Substitutions in a minibinder against a HEAT repeat domain-containing protein

Target, a HEAT repeat domain-containing protein from Gammaproteobacteria: MNTEELITKANEGSISSKEIKYVYDALKNGSGEAYDFLLILGRANATEYRNIVEQYLHHPEDPMLSRLALQILCRYWGKAKDYIEILCEFIEGVDWDDEEDVRDMALSCASEVFKEKNSTELLKYVYDIFNNPHEDSISRGAAYESLAVLFGIEASKLPQPLHFDLETVVVN

Starting binder, 73 residues: DADKVRIVIGVFTLYLLLSLLKNTDDEKDKKKYKRKINNYIDDVKFFLETQSGEFKEEILEIVKKIQEEMNKQ

Predicted structure:
């Protein structure tokens, strides 16, 4: 089967149960295309295979697989409430997440929880990043995004992106 | 609308990342910033699935211009 075709089918909602099982079996057998196969499961809404996705949450050898597993479980499948402890762990930071791709996704995925409820535990971790002037601006921005969702900030009250000149954008 | 808020803030994060990319000579940093830009573009596109009309078209055009500018770096 062609991996690129399967990704397209997953995104369009036309992937079959047999094709999904082929992807799952390939993941289970250690195929070299783990990222693409996880992405196919995620976009296909193949929630019956939740357990194999969870096995990738702590993947020190390739943190991008951990990031994707978190994205699938929390964002694509809407199960963020089941992973609050893992979100807190990744926001606090793990030593193998050296470029912070997992931490950034965890900060973003906090907004999936905050769409539905306030979690006092999760809020503490997110707020500590937002309120720390020693944190880098990308991470503080991700924390702000999730806080904006929690506090119900209206999009119309934010500066509109269309008014910014891309050639002159400067980080302050 | 939580998705719209996340889109607007996500685009500002993309502008920040693009500025960081433009202001570094370190090839390791360039690779990292390009990866993060691609990550955030994917997130914005996901949130755009619930949007329509002029807002969606304008955000997609901004994303396209960000991709073009990233590719020049």

The site spans several target helices and adjoining loops. Binder helix 1 runs along a partly nonpolar surface that includes target I138, Y144, V149, L158 and P161. Helix 2 faces a more polar surface, with acidic E99, D101 and D104 at one end and R43, R67, Q71, R75 and Y76 toward the other. Helix 3 touches target L162 and L166.

All structures and binding effects described here are computer predictions, not measurements. Each trial is compared with the parent sequence, the best design up to that point, and substitutions always refer to the binder.

Trial 1. V5W+Y40R changes both main helices. V5 in helix 1 rests against target E154 and A155, while Y40 in helix 2 only grazes target D104, I138 and A142. The pair is predicted to be strongly deleterious and is discarded. No reliable complex is obtained. Tryptophan may be too bulky, or arginine ill suited to partly nonpolar surroundings, but the two effects cannot be separated.

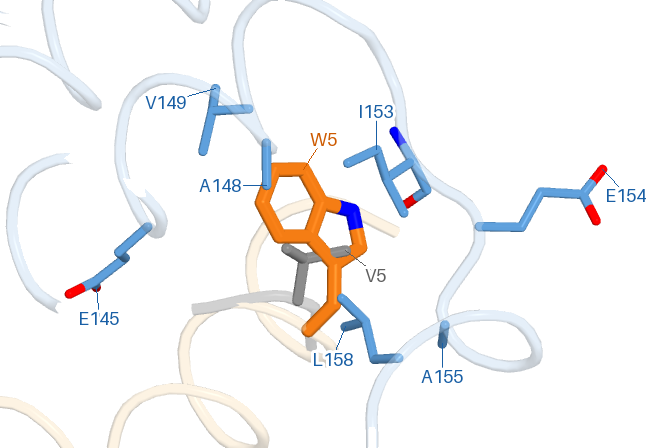
V5W near target V149, E154, A155 and L158, with the old side chain in gray, the new one in orange and target residues in blue. Throughout, dashed lines are the polar contacts of just the one model drawn; a bond that most other predictions lack is treated as absent in the text.

Trial 2. R6E reverses a charge in helix 1. R6 forms a salt bridge with target E112, hydrogen-bonds to S111 and contacts E145 and V149, while lying near the positive R75 and K115. The variant is expected to be a much weaker binder and is not kept. Its placement on the target is uncertain. A plausible cause is repulsion between the new carboxylate and target E112 and E145.

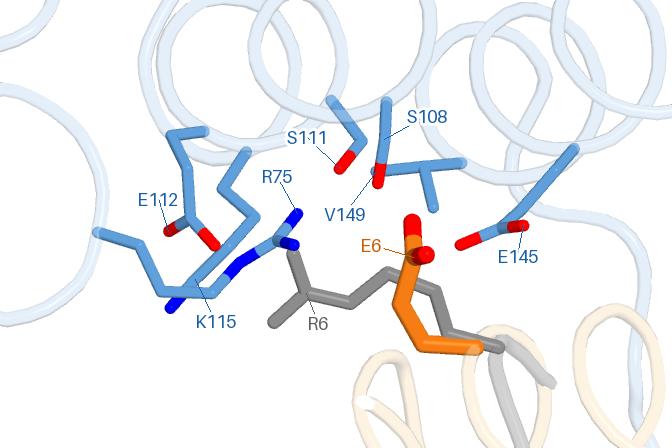
R6E, overlaid on the parent's pose, with target R75, S111, E112, K115 and E145.

Trial 3. K32I replaces a helix 2 lysine that lies against target E99. This is expected to reduce affinity, so lysine stays. I32 still touches E99, but binder Y15 loses contact with target P161, and binder L16 and S19 with V171. The branched side chain may shift the binder slightly, although the local contacts do not explain the result.

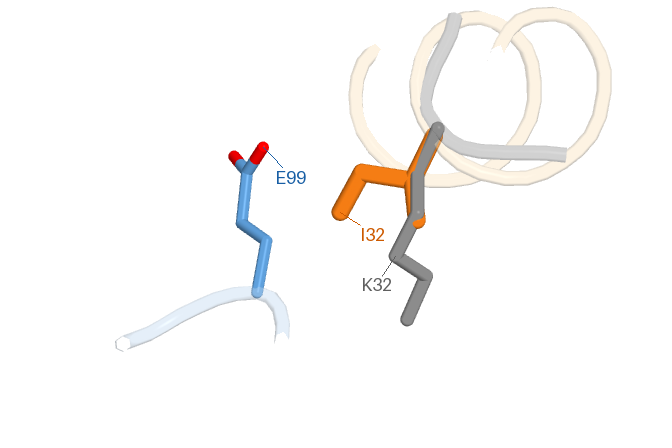
K32I beside target E99.

Trial 4. F46N puts a small amide in place of a helix 2 ring that packs against target R75 and Y76. The result is a large predicted loss, and the parent sequence stands. The variant cannot be positioned with confidence. Asparagine probably lacks the broad, flat surface needed to cover the arginine and tyrosine side chains.

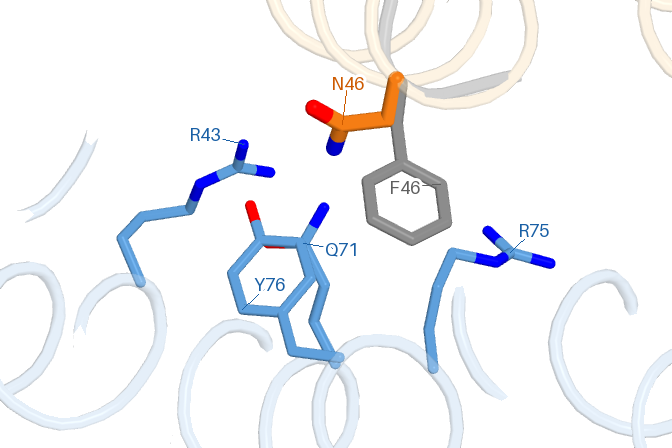
F46N, overlaid on the parent's pose, with target R43, Q71, R75 and Y76.

Trial 5. L20M alters a helix 1 residue in contact with target I138. It is predicted to be neutral and is not adopted. M20 keeps that contact, while binder L16 loses target V171. The two similarly sized hydrophobic side chains appear to serve equally well here.

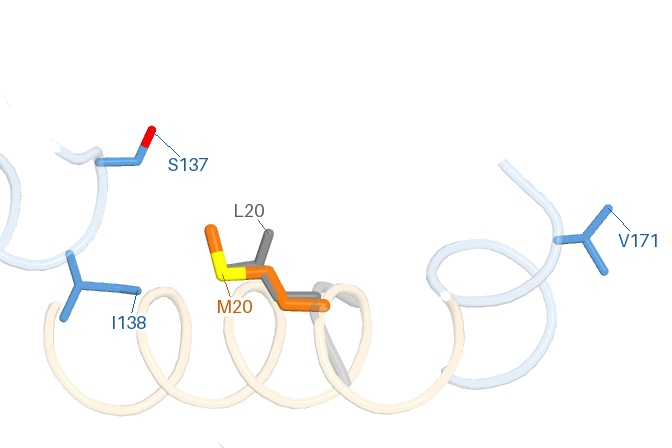
L20M near target S137, I138 and V171.

Trial 6. F12I shrinks a helix 1 side chain that touches target loop residues P159, Q160, P161 and F164. Predicted affinity is essentially unchanged, and the substitution is set aside. I12 reaches only F164, and packing between binder R35 and target D101, and between binder I66 and target L166, also lapses. The ring's many loop contacts seem to bring little net benefit.

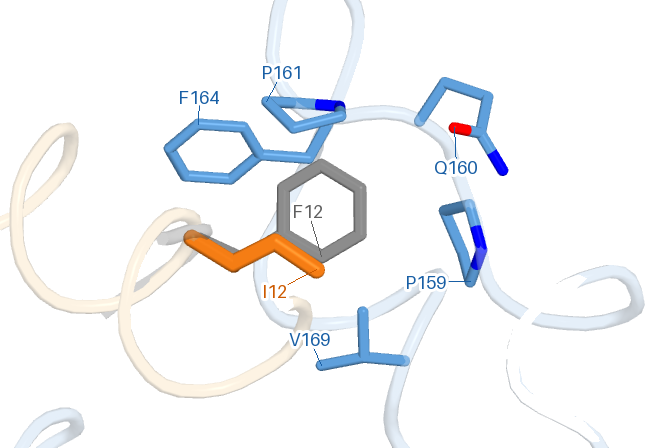
F12I beside target P159, Q160, P161 and F164.

Trial 7. R6I removes the arginine that bonds to target S111 and E112 and sits near R75 and K115. The variant is a better predicted binder and becomes the parent sequence. I6 gives up the polar bonds but retains contact with target E145 and V149. Binder D3 gains a salt bridge with target K115, while binder L16 and S19 release V171. Taken with R6E, this suggests that a site bordered by both charges suits an uncharged side chain, which can pack without repelling either.

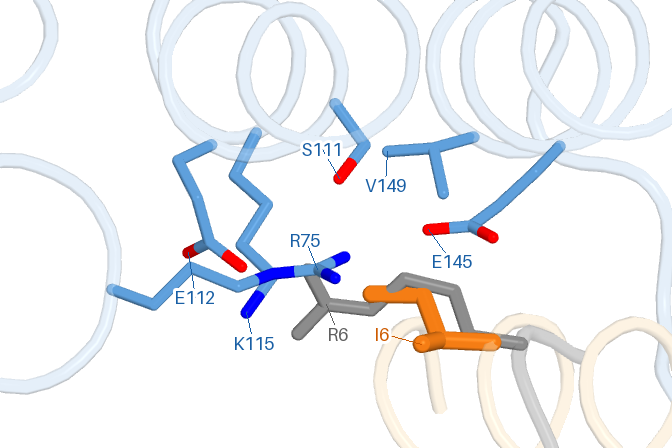
R6I among target R75, S111, E112, K115, E145 and V149.

Trial 8. K4F+F46M combines a change at helix 1 K4, which only brushes target A155, with replacement of the ring against target R75 and Y76. Affinity is expected to fall sharply, and neither substitution is kept. No dependable binding arrangement emerges. Loss of the ring would fit the F46N result, but K4F could also be responsible.

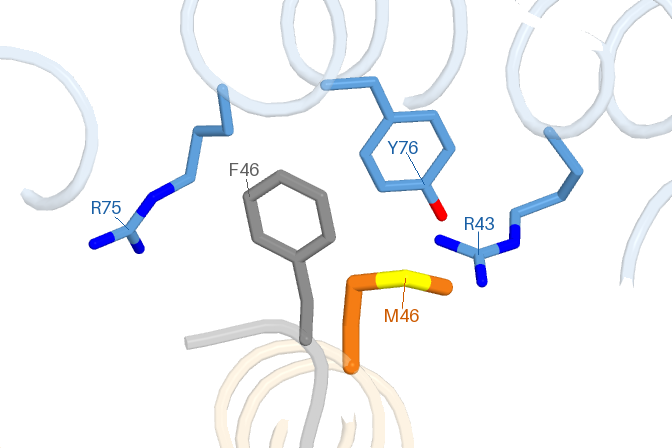
F46M near target R43, R75 and Y76.

Trial 9. D43E lengthens a helix 2 acid that, in the current parent, hydrogen-bonds to target Q71 and forms a salt bridge with R75. The variant is a poorer predicted binder and is dropped. E43 keeps both bonds and adds packing against target R75 and M105. Binder K36 gains a salt bridge with target D104, and binder D42 gains hydrogen bonds to Q71 and Y76. These added contacts leave the loss unexplained.

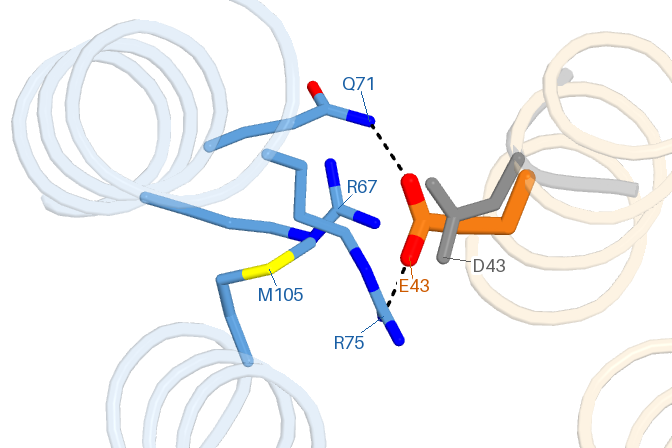
D43E among target R67, Q71, R75 and M105.

Trial 10. G10K+D43E pairs the same extension of the acid facing target Q71 and R75 with a lysine at helix 1 G10, which has no consistent target contact. The combination is predicted to be beneficial, and both substitutions enter the parent sequence. K10 forms a salt bridge with target E145 and a hydrogen bond to S108, despite the nearby positive R75. E43 contacts Q71, R75 and M105, and the bonds from binder K36 to target D104 and from binder D42 to Q71 reappear. Because D43E alone is a predicted loss on the same parent, the gain depends on G10K, probably through its reach to previously unused polar partners.

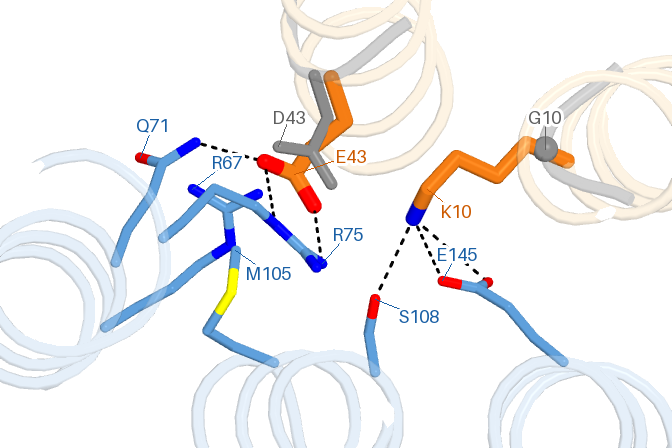
G10K+D43E with target Q71, R75, M105, S108 and E145.

Trial 11. N23S+E43D shortens helix 1 N23, which skims target V171, and the acid contacting target Q71, R75 and M105. Together they are predicted to be neutral, so the parent sequence is retained. S23 hydrogen-bonds to target N172. D43 keeps Q71 but pairs with R67 instead of R75, and binder D42 loses its bond to Q71. Either acid can apparently find an arginine partner, although opposing effects of the two substitutions cannot be excluded.

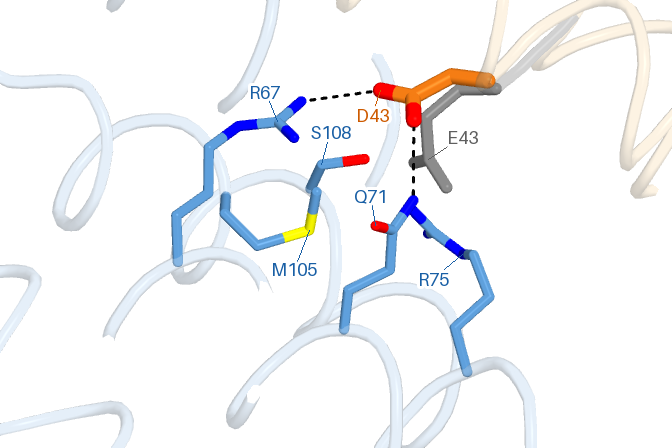
E43D among target R67, Q71, R75 and M105.

Trial 12. R35L replaces a helix 2 arginine that forms salt bridges with target E99 and D101 and lies against M64. It is expected to reduce affinity greatly and is rejected. The binder adopts a different pose, in which L35 has no lasting target contact. The arginine's pairing with the acidic patch probably helps set the binder's orientation, a role leucine cannot fill.

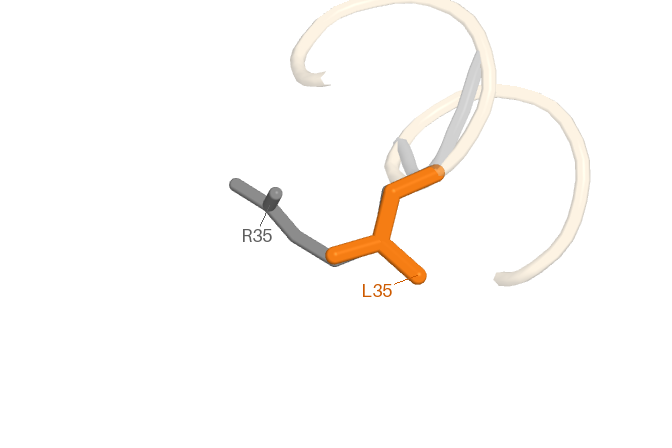
R35L, with the parent binder overlaid on the new pose and no target residue close enough to be drawn.

Trial 13. E43N exchanges the acid contacting target Q71, R75 and M105 for a shorter, uncharged amide. A large predicted loss follows, and glutamate stays. N43 keeps the hydrogen bond to Q71 but loses the R75 salt bridge and the M105 contact, while binder R35 adds packing against target E99 and D101. Since the similarly sized aspartate is tolerated in trial 11, the missing negative charge is the likelier cause.

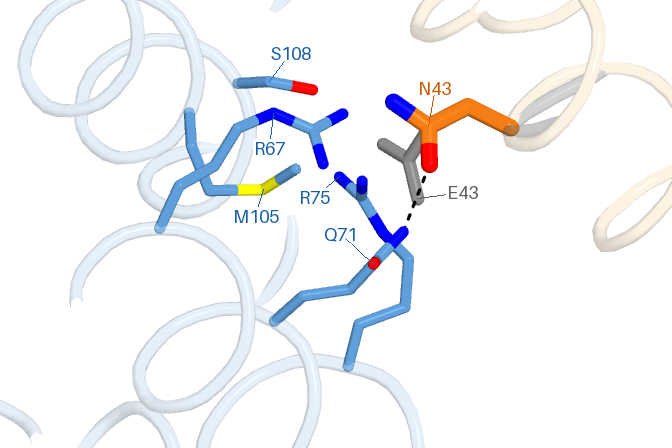
E43N among target R67, Q71, R75 and M105.

Trial 14. F12G removes a helix 1 side chain whose only steady target partner in the current parent is F164. This is expected to enhance affinity, and the substitution is carried forward. G12 makes only a glancing contact with target P161, and binder K4 now rests against target A155. Glycine usually destabilizes helices, but here the freed space may let helix 1 settle better against the target loop. That reading also fits the lack of a predicted penalty for F12I.

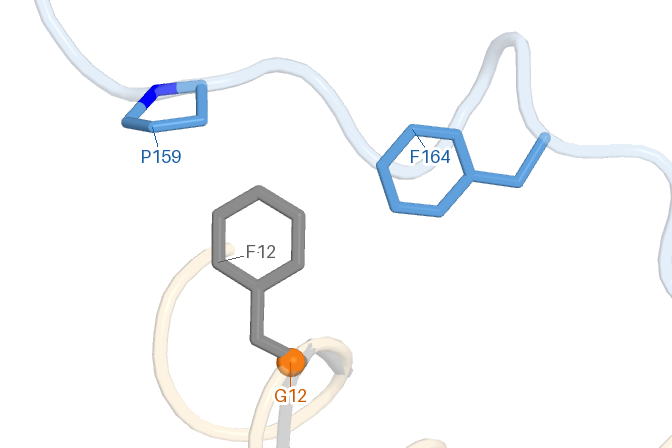
F12G near target P159 and F164.

Trial 15. K32M replaces the helix 2 lysine beside target E99 with an uncharged chain of similar length. No appreciable change in affinity is predicted, and lysine is retained. M32 preserves the E99 contact, and binder V5 gains one with target A148. Compared with K32I, this suggests that a long, flexible chain matters more than charge, although the two trials have different parents.

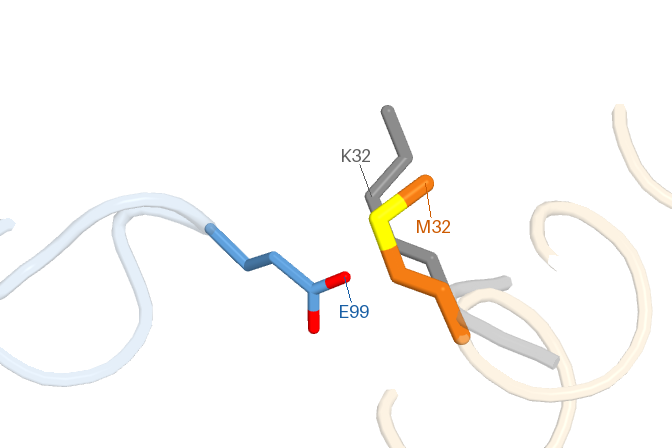
K32M beside target E99.

The best design is that of trial 14, carrying R6I+G10K+F12G+D43E. It has a confidently modelled interface and is expected to be a much stronger binder than the starting design.

Final binder: DADKVIIVIKVGTLYLLLSLLKNTDDEKDKKKYKRKINNYIDEVKFFLETQSGEFKEEILEIVKKIQEEMNKQ

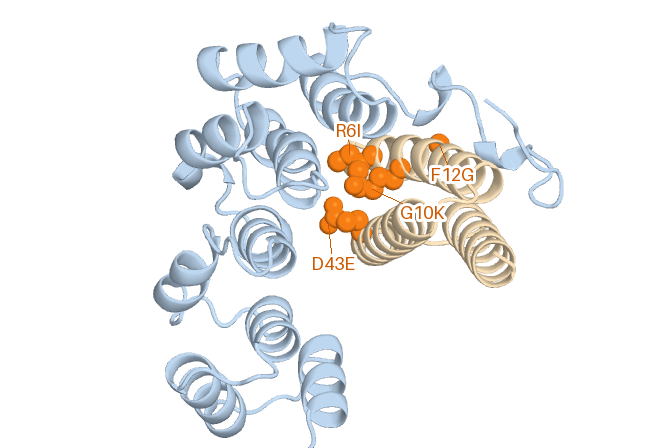
The final complex, with the target in pale blue, the binder in pale orange and side chains that differ from the start as orange spheres.

Along helix 1, the predictions favor an uncharged, hydrophobic residue at binder position 6 against target V149, a lysine at 10 reaching target S108 and E145, and glycine at 12 beside the target loop. Binder V5, V8, I9, V11 and Y15 cover the stretch from target Y144 to F164, while T13, L16, L17 and L20 surround target I138. Most of these packing residues are not varied, but position 20 accepts leucine or methionine.

Along helix 2, the predictions favor charges that complement the target. Binder R35, accompanied by K36, faces the acidic patch of E99, D101 and D104, and an acid at 43 pairs with target R75 or R67. Glutamate is not clearly preferable to aspartate there. Position 46 appears to need its ring against target R75 and Y76, and position 32 takes lysine or methionine.

The predictions argue against an acid at binder position 6, isoleucine at 32, loss of charge at 35 or 43, and a small polar residue at 46. They also disfavor V5W+Y40R and K4F+F46M as pairs. More contacts do not by themselves mean higher predicted affinity on this target, as D43E and F12G illustrate.